# Substitutions in a minibinder against a DnaA C-terminal domain protein

The target was the chromosomal replication initiator DnaA C-terminal domain-containing protein from Sphingobacterium.

Target sequence: MIEPIIYVGLPTSQQNYISKNIESVFEAIFKTMGVSKSKLIGRSHFPLLVDSRIFFAWVLKNKFHFTSAQIAKELHRERTTISYYFEVFDARLETEPTFRRNHEAVLAELGRRF

Starting binder sequence: SRSERIIERAREQALAEFRRRAPGQSPDQRELIGKIVLFDFRMAADAEGVRWPQDPEERASQKRLLEAIAAAL

Predicted starting complex, target first:
Amino acid sequence: MIEPIIYVGLPTSQQNYISKNIESVFEAIFKTMGVSKSKLIGRSHFPLLVDSRIFFAWVLKNKFHFTSAQIAKELHRERTTISYYFEVFDARLETEPTFRRNHEAVLAELGRRF
Amino acid sequence: SRSERIIERAREQALAEFRRRAPGQSPDQRELIGKIVLFDFRMAADAEGVRWPQDPEERASQKRLLEAIAAAL
């Protein structure tokens, strides 16, 4: 079970807990999609990288309740780009079987970690 | 410029893809296809290092794409 906690402005120990959760999401994406943190925050726009960023953003928003601004900071992206990820997510989930299958794999890996 | 040409090609490709996929689909499915092709346009522009608020050509091209999609919905 994932118990998302947002600790903006909290003492160092609680900030470390938040950082560990973010790193675990990066690790789950790496295990399921083969995409490292450095590639996620990089500029390349290969479809696999874009999908992985969408999944990362979705998890932080829906499981850990991060704002779009916080997610943008983690991905080294503009906040509006994160908004675009959310706008397209349901459309791609409904129409693209591979996207849906990869999202399920990410969620399964997160379930093993949280 | 090279960036202008790439942005316009991305828009043309997005609109062509919309016009190929949307006929015969329900209104809800056409809307989903529109969201997907708009997103693909935005990612192609981002790949060229274009920053959305700072590039008037990208903004104008996106507006034209949105208007064409809306007219076809």

All structures and changes in binding described here were predicted by computer, not measured in the laboratory.

## 1. Arg42 to His

Changing binder Arg42 to His gave a variant that scored below the starting design, which remained the running best. From the binder's second helix, the arginine had rested against target Tyr84 and formed a salt bridge with target Glu87. With histidine, the binder could not be placed reliably. Histidine is shorter and mostly uncharged, so it probably could not maintain that pairing.

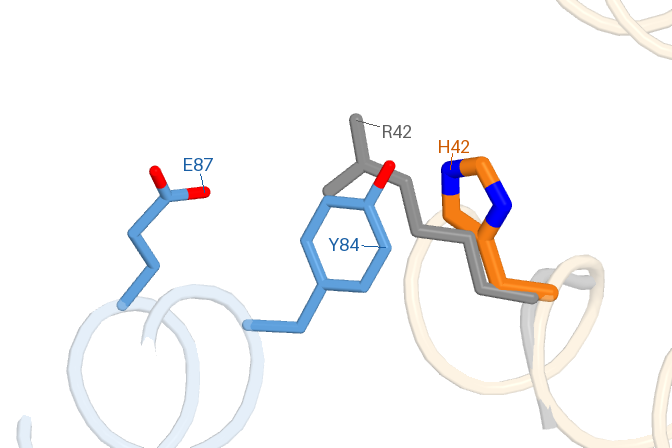
Binder Arg42 to His, with the old side chain in gray, the new one in orange, and target Tyr84 and Glu87 in blue. These views use one predicted model apiece and draw its polar contacts as dashes; the description keeps to bonds found in a majority of the models.

## 2. Asp28 to Arg

Asp28 to Arg, in binder helix 2, scored above the starting design and became the running best. The aspartate had no stable contact with the target, whereas the arginine formed a salt bridge with target Glu94. Binder Trp52 also gained packing and a hydrogen bond with target Tyr84. The benefit may have come from these contacts or from removing a negative charge near an acidic target residue.

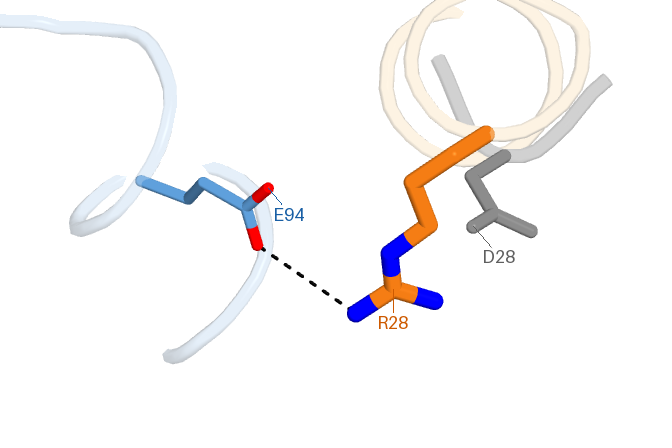
Binder Asp28 to Arg beside target Glu94.

## 3. Gln29 to His

With Gln29 changed to His, the binder scored above the running best, and the substitution was kept. This helix 2 glutamine had only grazed target Glu94 and Thr95. Histidine settled against Thr95, perhaps because its rigid ring offered a better packing surface than a flexible amide. The design improved even though binder Trp52 lost its hydrogen bond to target Tyr84.

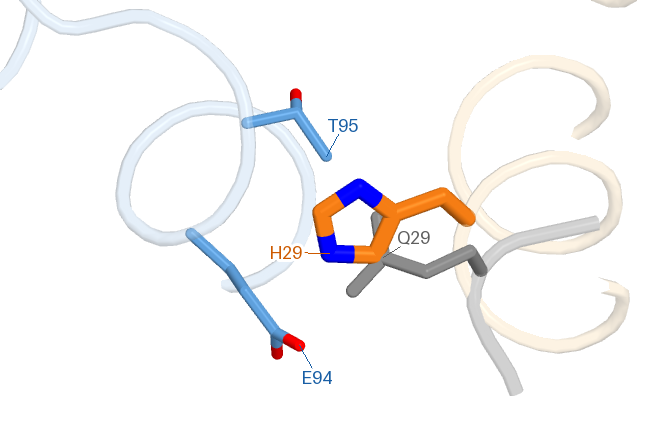
Binder Gln29 to His with target Glu94 and Thr95.

## 4. Asp46 to Glu and Glu58 to Ala

Together, Asp46 to Glu and Glu58 to Ala scored far above the running best, and both were carried forward. In binder helix 2, Asp46 had made a backbone hydrogen bond with target Arg43. Glutamate, one carbon longer, instead packed against target His45 and Thr81 and hydrogen-bonded to both. Binder Met43 also gained contact with target Val50, and binder Trp52 with target Thr80.

Position 58, in binder helix 3, had no lasting target contact before or after. The longer reach at 46 was therefore the likelier explanation, although the paired change could not establish it.

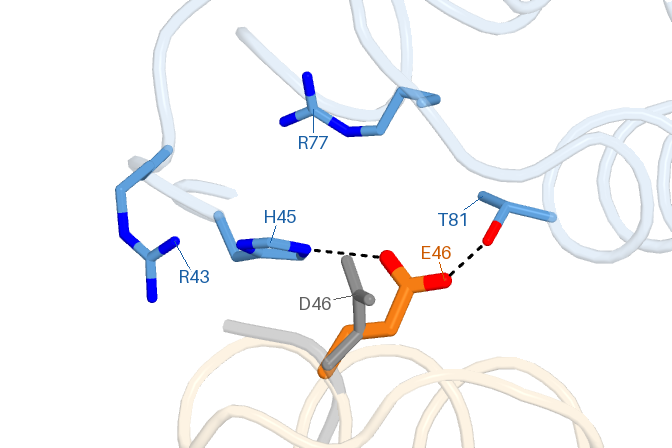
Binder Asp46 to Glu among target Arg43, His45, Arg77 and Thr81.

## 5. Phe39 to Tyr

The Phe39 to Tyr variant scored below the running best and was dropped. From binder helix 2, phenylalanine had nestled among target Val50, Ile54, Tyr84, Tyr85 and Val88. Tyrosine kept Tyr84 and Val88 and touched Glu87, but left the rest of that hydrophobic patch. Binder Arg42 also lost its salt bridge, though binder Arg21 gained one with target Glu96. Burying a hydroxyl without a partner is costly, which may explain why the ring sat differently.

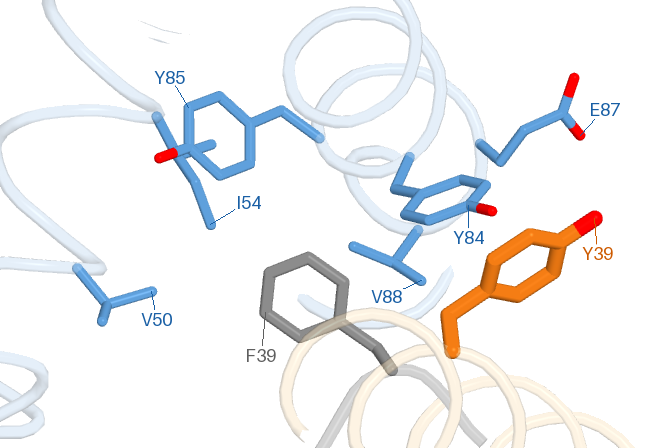
Binder Phe39 to Tyr with target Val50, Ile54, Tyr84, Tyr85, Glu87 and Val88.

## 6. Ala47 to Ile

Ala47 to Ile scored about level with the running best, so alanine stayed. Both side chains lay against target His45 from binder helix 2. The larger isoleucine found no additional partner, suggesting that there was room for it but little to gain.

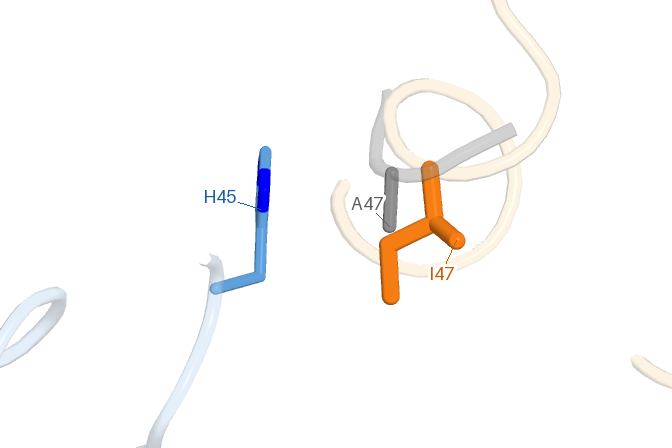
Binder Ala47 to Ile next to target His45.

## 7. Phe39 to Pro and Glu46 to Asp

A variant combining Phe39 to Pro with Glu46 to Asp scored far below the running best, and neither change was kept. Proline lost the contacts with target Val50, Ile54 and Tyr85, while aspartate gave up target His45 and Thr81 and only brushed Thr80. The binder shifted on the target, and its Arg51 lost a salt bridge with target Glu78.

Proline lacks a backbone amide hydrogen and may have distorted helix 2, and aspartate probably reached too short a distance. Either could have contributed to the fall.

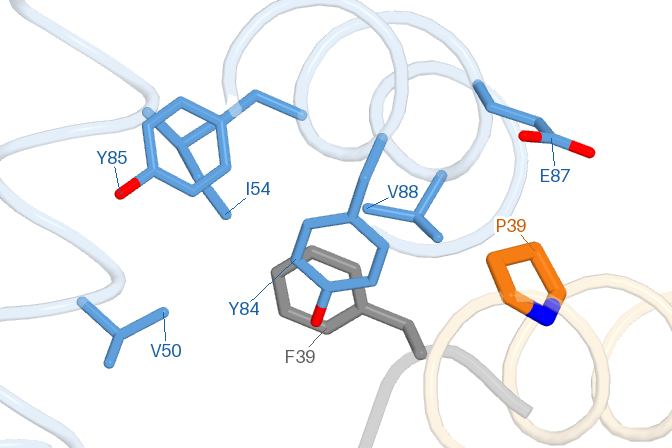
Binder Phe39 to Pro with target Val50, Ile54, Tyr84, Tyr85, Glu87 and Val88.

## 8. Met43 to Glu

Met43 to Glu scored below the running best and was set aside. The methionine, in binder helix 2, had spanned target His45, Val50 and Tyr85, but glutamate touched only Val50. A flexible, nonpolar side chain probably suited this largely hydrophobic surface better than a carboxylate, which prefers water. New contacts elsewhere, including a salt bridge from binder Arg21 to target Glu96, did not make up the difference.

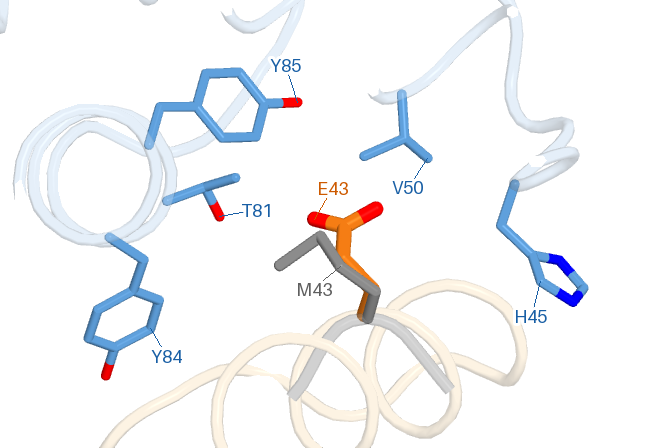
Binder Met43 to Glu among target His45, Val50, Thr81, Tyr84 and Tyr85.

## 9. Trp52 to Leu

Changing Trp52 to Leu produced a design that scored above the running best and replaced it. From a binder loop, tryptophan had touched target Thr80 and Tyr84, and leucine kept only Tyr84. The contacts did not explain the improvement. A smaller side chain might have been easier for the loop to accommodate, but that is conjecture.

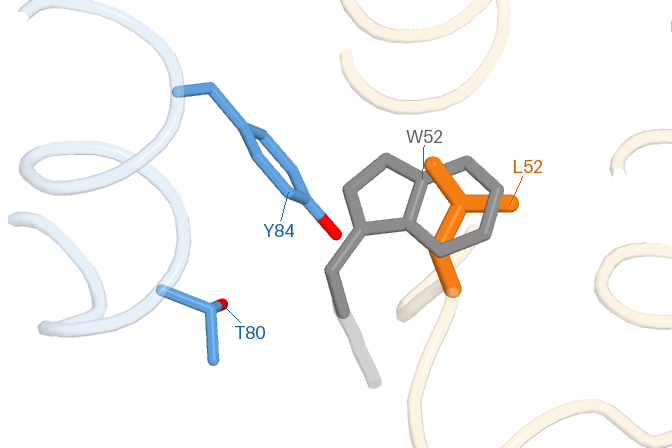
Binder Trp52 to Leu beside target Thr80 and Tyr84.

## 10. Met43 to Leu and Ala47 to Tyr

The pairing of Met43 to Leu and Ala47 to Tyr scored below the running best and was not retained. Leucine held on to target Val50 but lost His45 and Tyr85. Tyrosine at binder position 47 leaned on target His45, as alanine had, and binder Glu46 gained a salt bridge with target Arg77.

Leucine lost the same partners as glutamate had, hinting that methionine's long, unbranched shape mattered beyond its hydrophobicity. A cost from the bulky tyrosine could not be excluded.

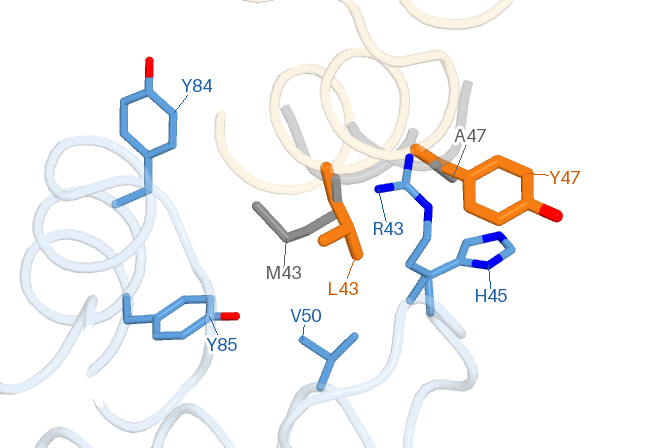
Binder Met43 to Leu and Ala47 to Tyr with target Arg43, His45, Val50, Tyr84 and Tyr85.

## 11. Glu46 to Ala

Glu46 to Ala scored below the running best, so glutamate stayed. It had packed against target His45 and Thr81 and hydrogen-bonded to Thr81, whereas alanine scarcely reached His45. Binder Met43 also lost touch with that histidine. Made alone, this substitution showed that the glutamate side chain contributed to the predicted binding, plausibly through both its length and its polar tip.

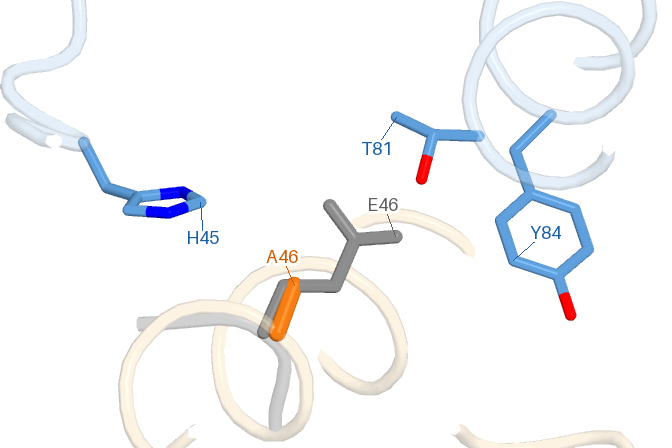
Binder Glu46 to Ala near target His45, Thr81 and Tyr84.

## 12. Arg28 to Gly

With Arg28 changed to Gly, the variant scored roughly even with the running best, which kept its arginine. Glycine gave up the salt bridge with target Glu94 and made no stable contact in its place. The bridge thus appeared dispensable in this design. Since arginine and glycine both lack the original negative charge, the gain in variant 2 may have owed more to removing aspartate, although the binder had changed elsewhere since then.

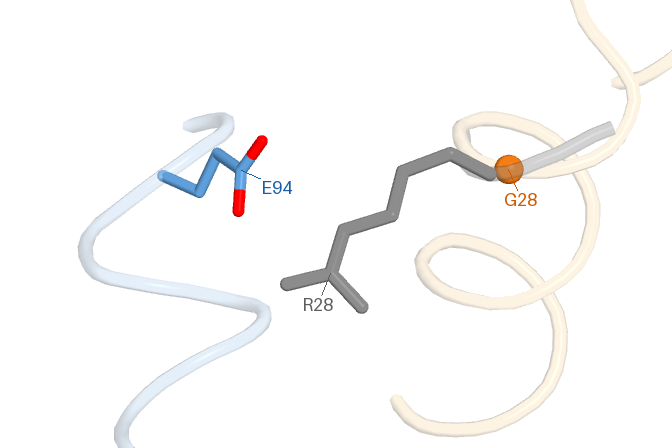
Binder Arg28 to Gly beside target Glu94.

## 13. Ile36 to Glu

The Ile36 to Glu variant scored far below the running best and was discarded. Isoleucine, in binder helix 2, had packed against target Ala91 and Arg92. With glutamate, no dependable bound arrangement emerged. An acid near an arginine might look attractive, but arginine also has a nonpolar stem, and this site probably favored hydrophobic packing over a partly buried charge.

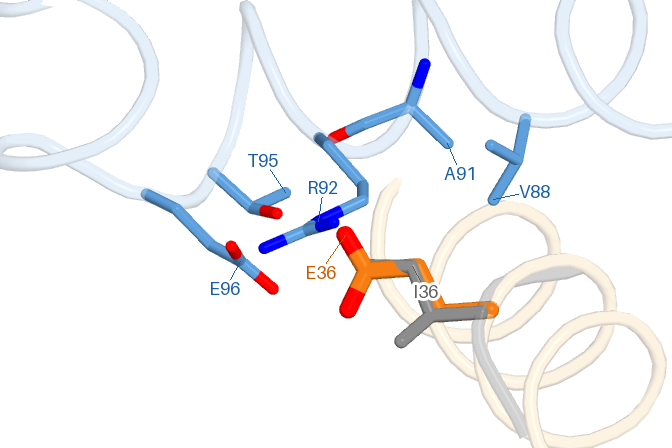
Binder Ile36 to Glu, laid onto the earlier design's pose, with target Val88, Ala91, Arg92, Thr95 and Glu96.

## 14. Ile36 to Tyr and Phe39 to Asn

Ile36 to Tyr together with Phe39 to Asn scored far below the running best, which stood unchanged. The original binder residues had covered target Ala91 and Arg92 and the hydrophobic patch around Val50 and Tyr85. The variant's placement was too uncertain to assign new contacts. Tyrosine may have been too bulky at 36, or asparagine too small and polar at 39, but their effects could not be separated.

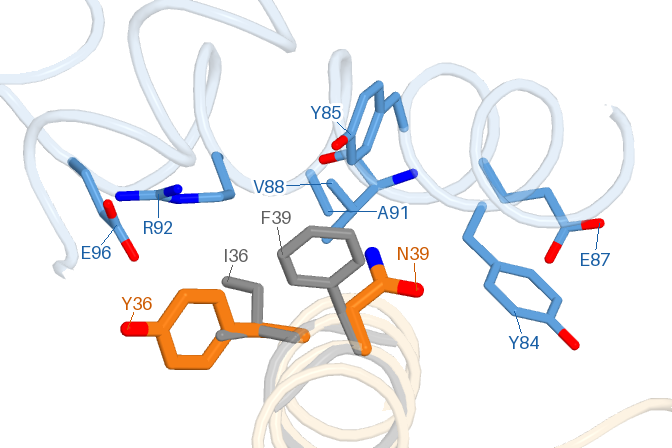
Binder Ile36 to Tyr and Phe39 to Asn, overlaid on the earlier design's pose, with target residues including Tyr84, Tyr85, Val88, Ala91 and Arg92.

## 15. Glu46 to His and Arg51 to Met

The variant carrying Glu46 to His and Arg51 to Met scored far below the running best and went no further. Histidine lay against target Thr81 and Tyr84 but lacked the hydrogen bond to Thr81, and both it and binder Met43 were out of contact with target His45. At binder loop position 51, arginine and methionine alike only skimmed target Glu78.

The visible losses centered on position 46, though removing a positive charge near target Glu78 could also have mattered.

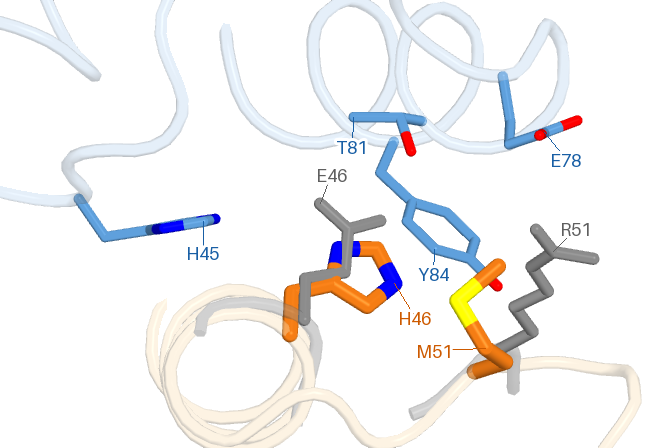
Binder Glu46 to His and Arg51 to Met with target His45, Glu78, Thr81 and Tyr84.

## 16. Ile36 to Val and Arg42 to Pro

Combining Ile36 to Val with Arg42 to Pro gave a design that scored far below the running best and was rejected. Isoleucine had engaged target Ala91 and Arg92, and arginine target Tyr84 and Glu87. No trustworthy arrangement was predicted for the variant. Proline was the stronger suspect because it removes the charge and tends to break helices, but the milder shortening to valine was not tested alone.

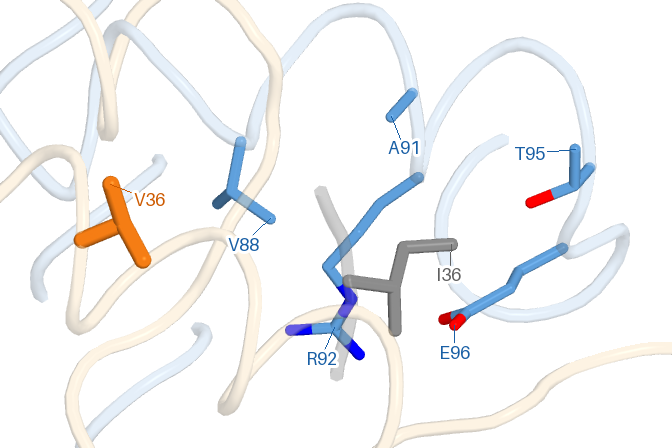
Binder Ile36 to Val, superimposed on the earlier design's pose, with target Val88, Ala91, Arg92, Thr95 and Glu96.

## 17. Arg42 to Tyr and Ala47 to Ser

Arg42 to Tyr with Ala47 to Ser scored far below the running best, and neither was adopted. Tyrosine preserved the packing against target Tyr84 but could not form the salt bridge with Glu87. Serine still touched target His45, while binder Leu52 parted from target Tyr84. Alongside variant 1, this suggested that position 42 favored a long, positive side chain, although serine may have shared responsibility.

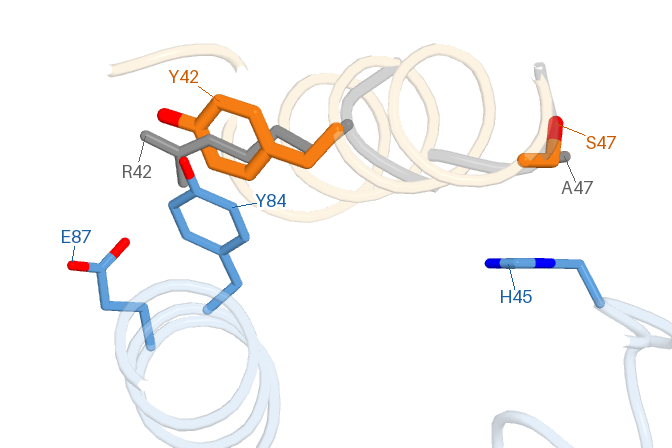
Binder Arg42 to Tyr and Ala47 to Ser with target His45, Tyr84 and Glu87.

## 18. Met43 to Glu

Met43 to Glu, now made in the binder carrying Leu52, again scored below the running best and was not kept. Glutamate once more retained target Val50 while losing His45 and Tyr85. This time binder Arg42 also lost its salt bridge with target Glu87, and binder Leu52 its contact with target Tyr84. The same outcome in two backgrounds strengthened the inference that an acid fitted this site poorly.

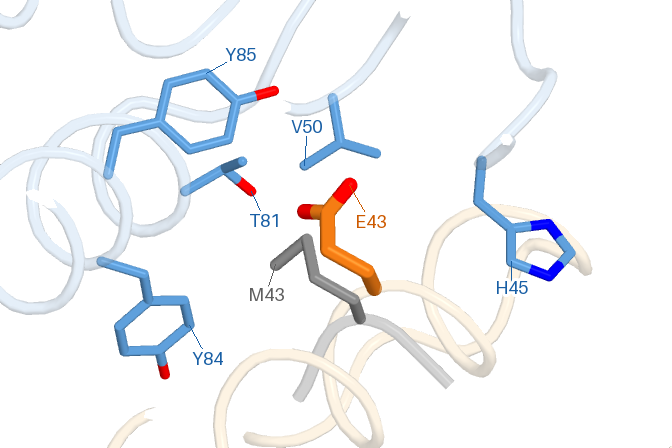
Binder Met43 to Glu with target His45, Val50, Thr81, Tyr84 and Tyr85.

## The final design and what the target favors

The best design overall was variant 9, which scored far above the start and had a confidently predicted interface. It carried Asp28 to Arg, Gln29 to His, Asp46 to Glu, Trp52 to Leu and Glu58 to Ala.

Final binder sequence: SRSERIIERAREQALAEFRRRAPGQSPRHRELIGKIVLFDFRMAAEAEGVRLPQDPEARASQKRLLEAIAAAL

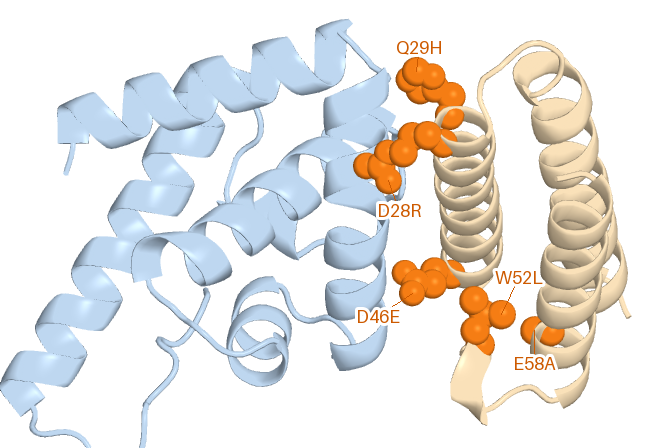
The whole final complex, with the target in pale blue, the binder in pale orange, and side chains that differ from the start as orange spheres.

The predictions favored an interface carried by binder helix 2, with a closely fitted hydrophobic center. That meant a branched, nonpolar Ile36 against target Ala91 and Arg92, an aromatic Phe39 without a hydroxyl in the patch around target Val50, Ile54 and Tyr85, and a long, flexible Met43 across target His45, Val50 and Tyr85. Binder Leu32 and Lys35 extended the packing but were never varied.

Beside this center, the predictions favored long, charged binder side chains: Arg42 to pair with target Glu87, and Glu46 to reach target His45 and Thr81. Toward the edges, they preferred histidine to glutamine at binder position 29, leucine to tryptophan at 52, and apparently a nonacidic residue at 28. Position 47 accepted alanine or isoleucine.

On this evidence, the changes to avoid were acids at binder positions 36 and 43, tyrosine at 39, loss of the arginine at 42 or the glutamate at 46, and probably proline within helix 2.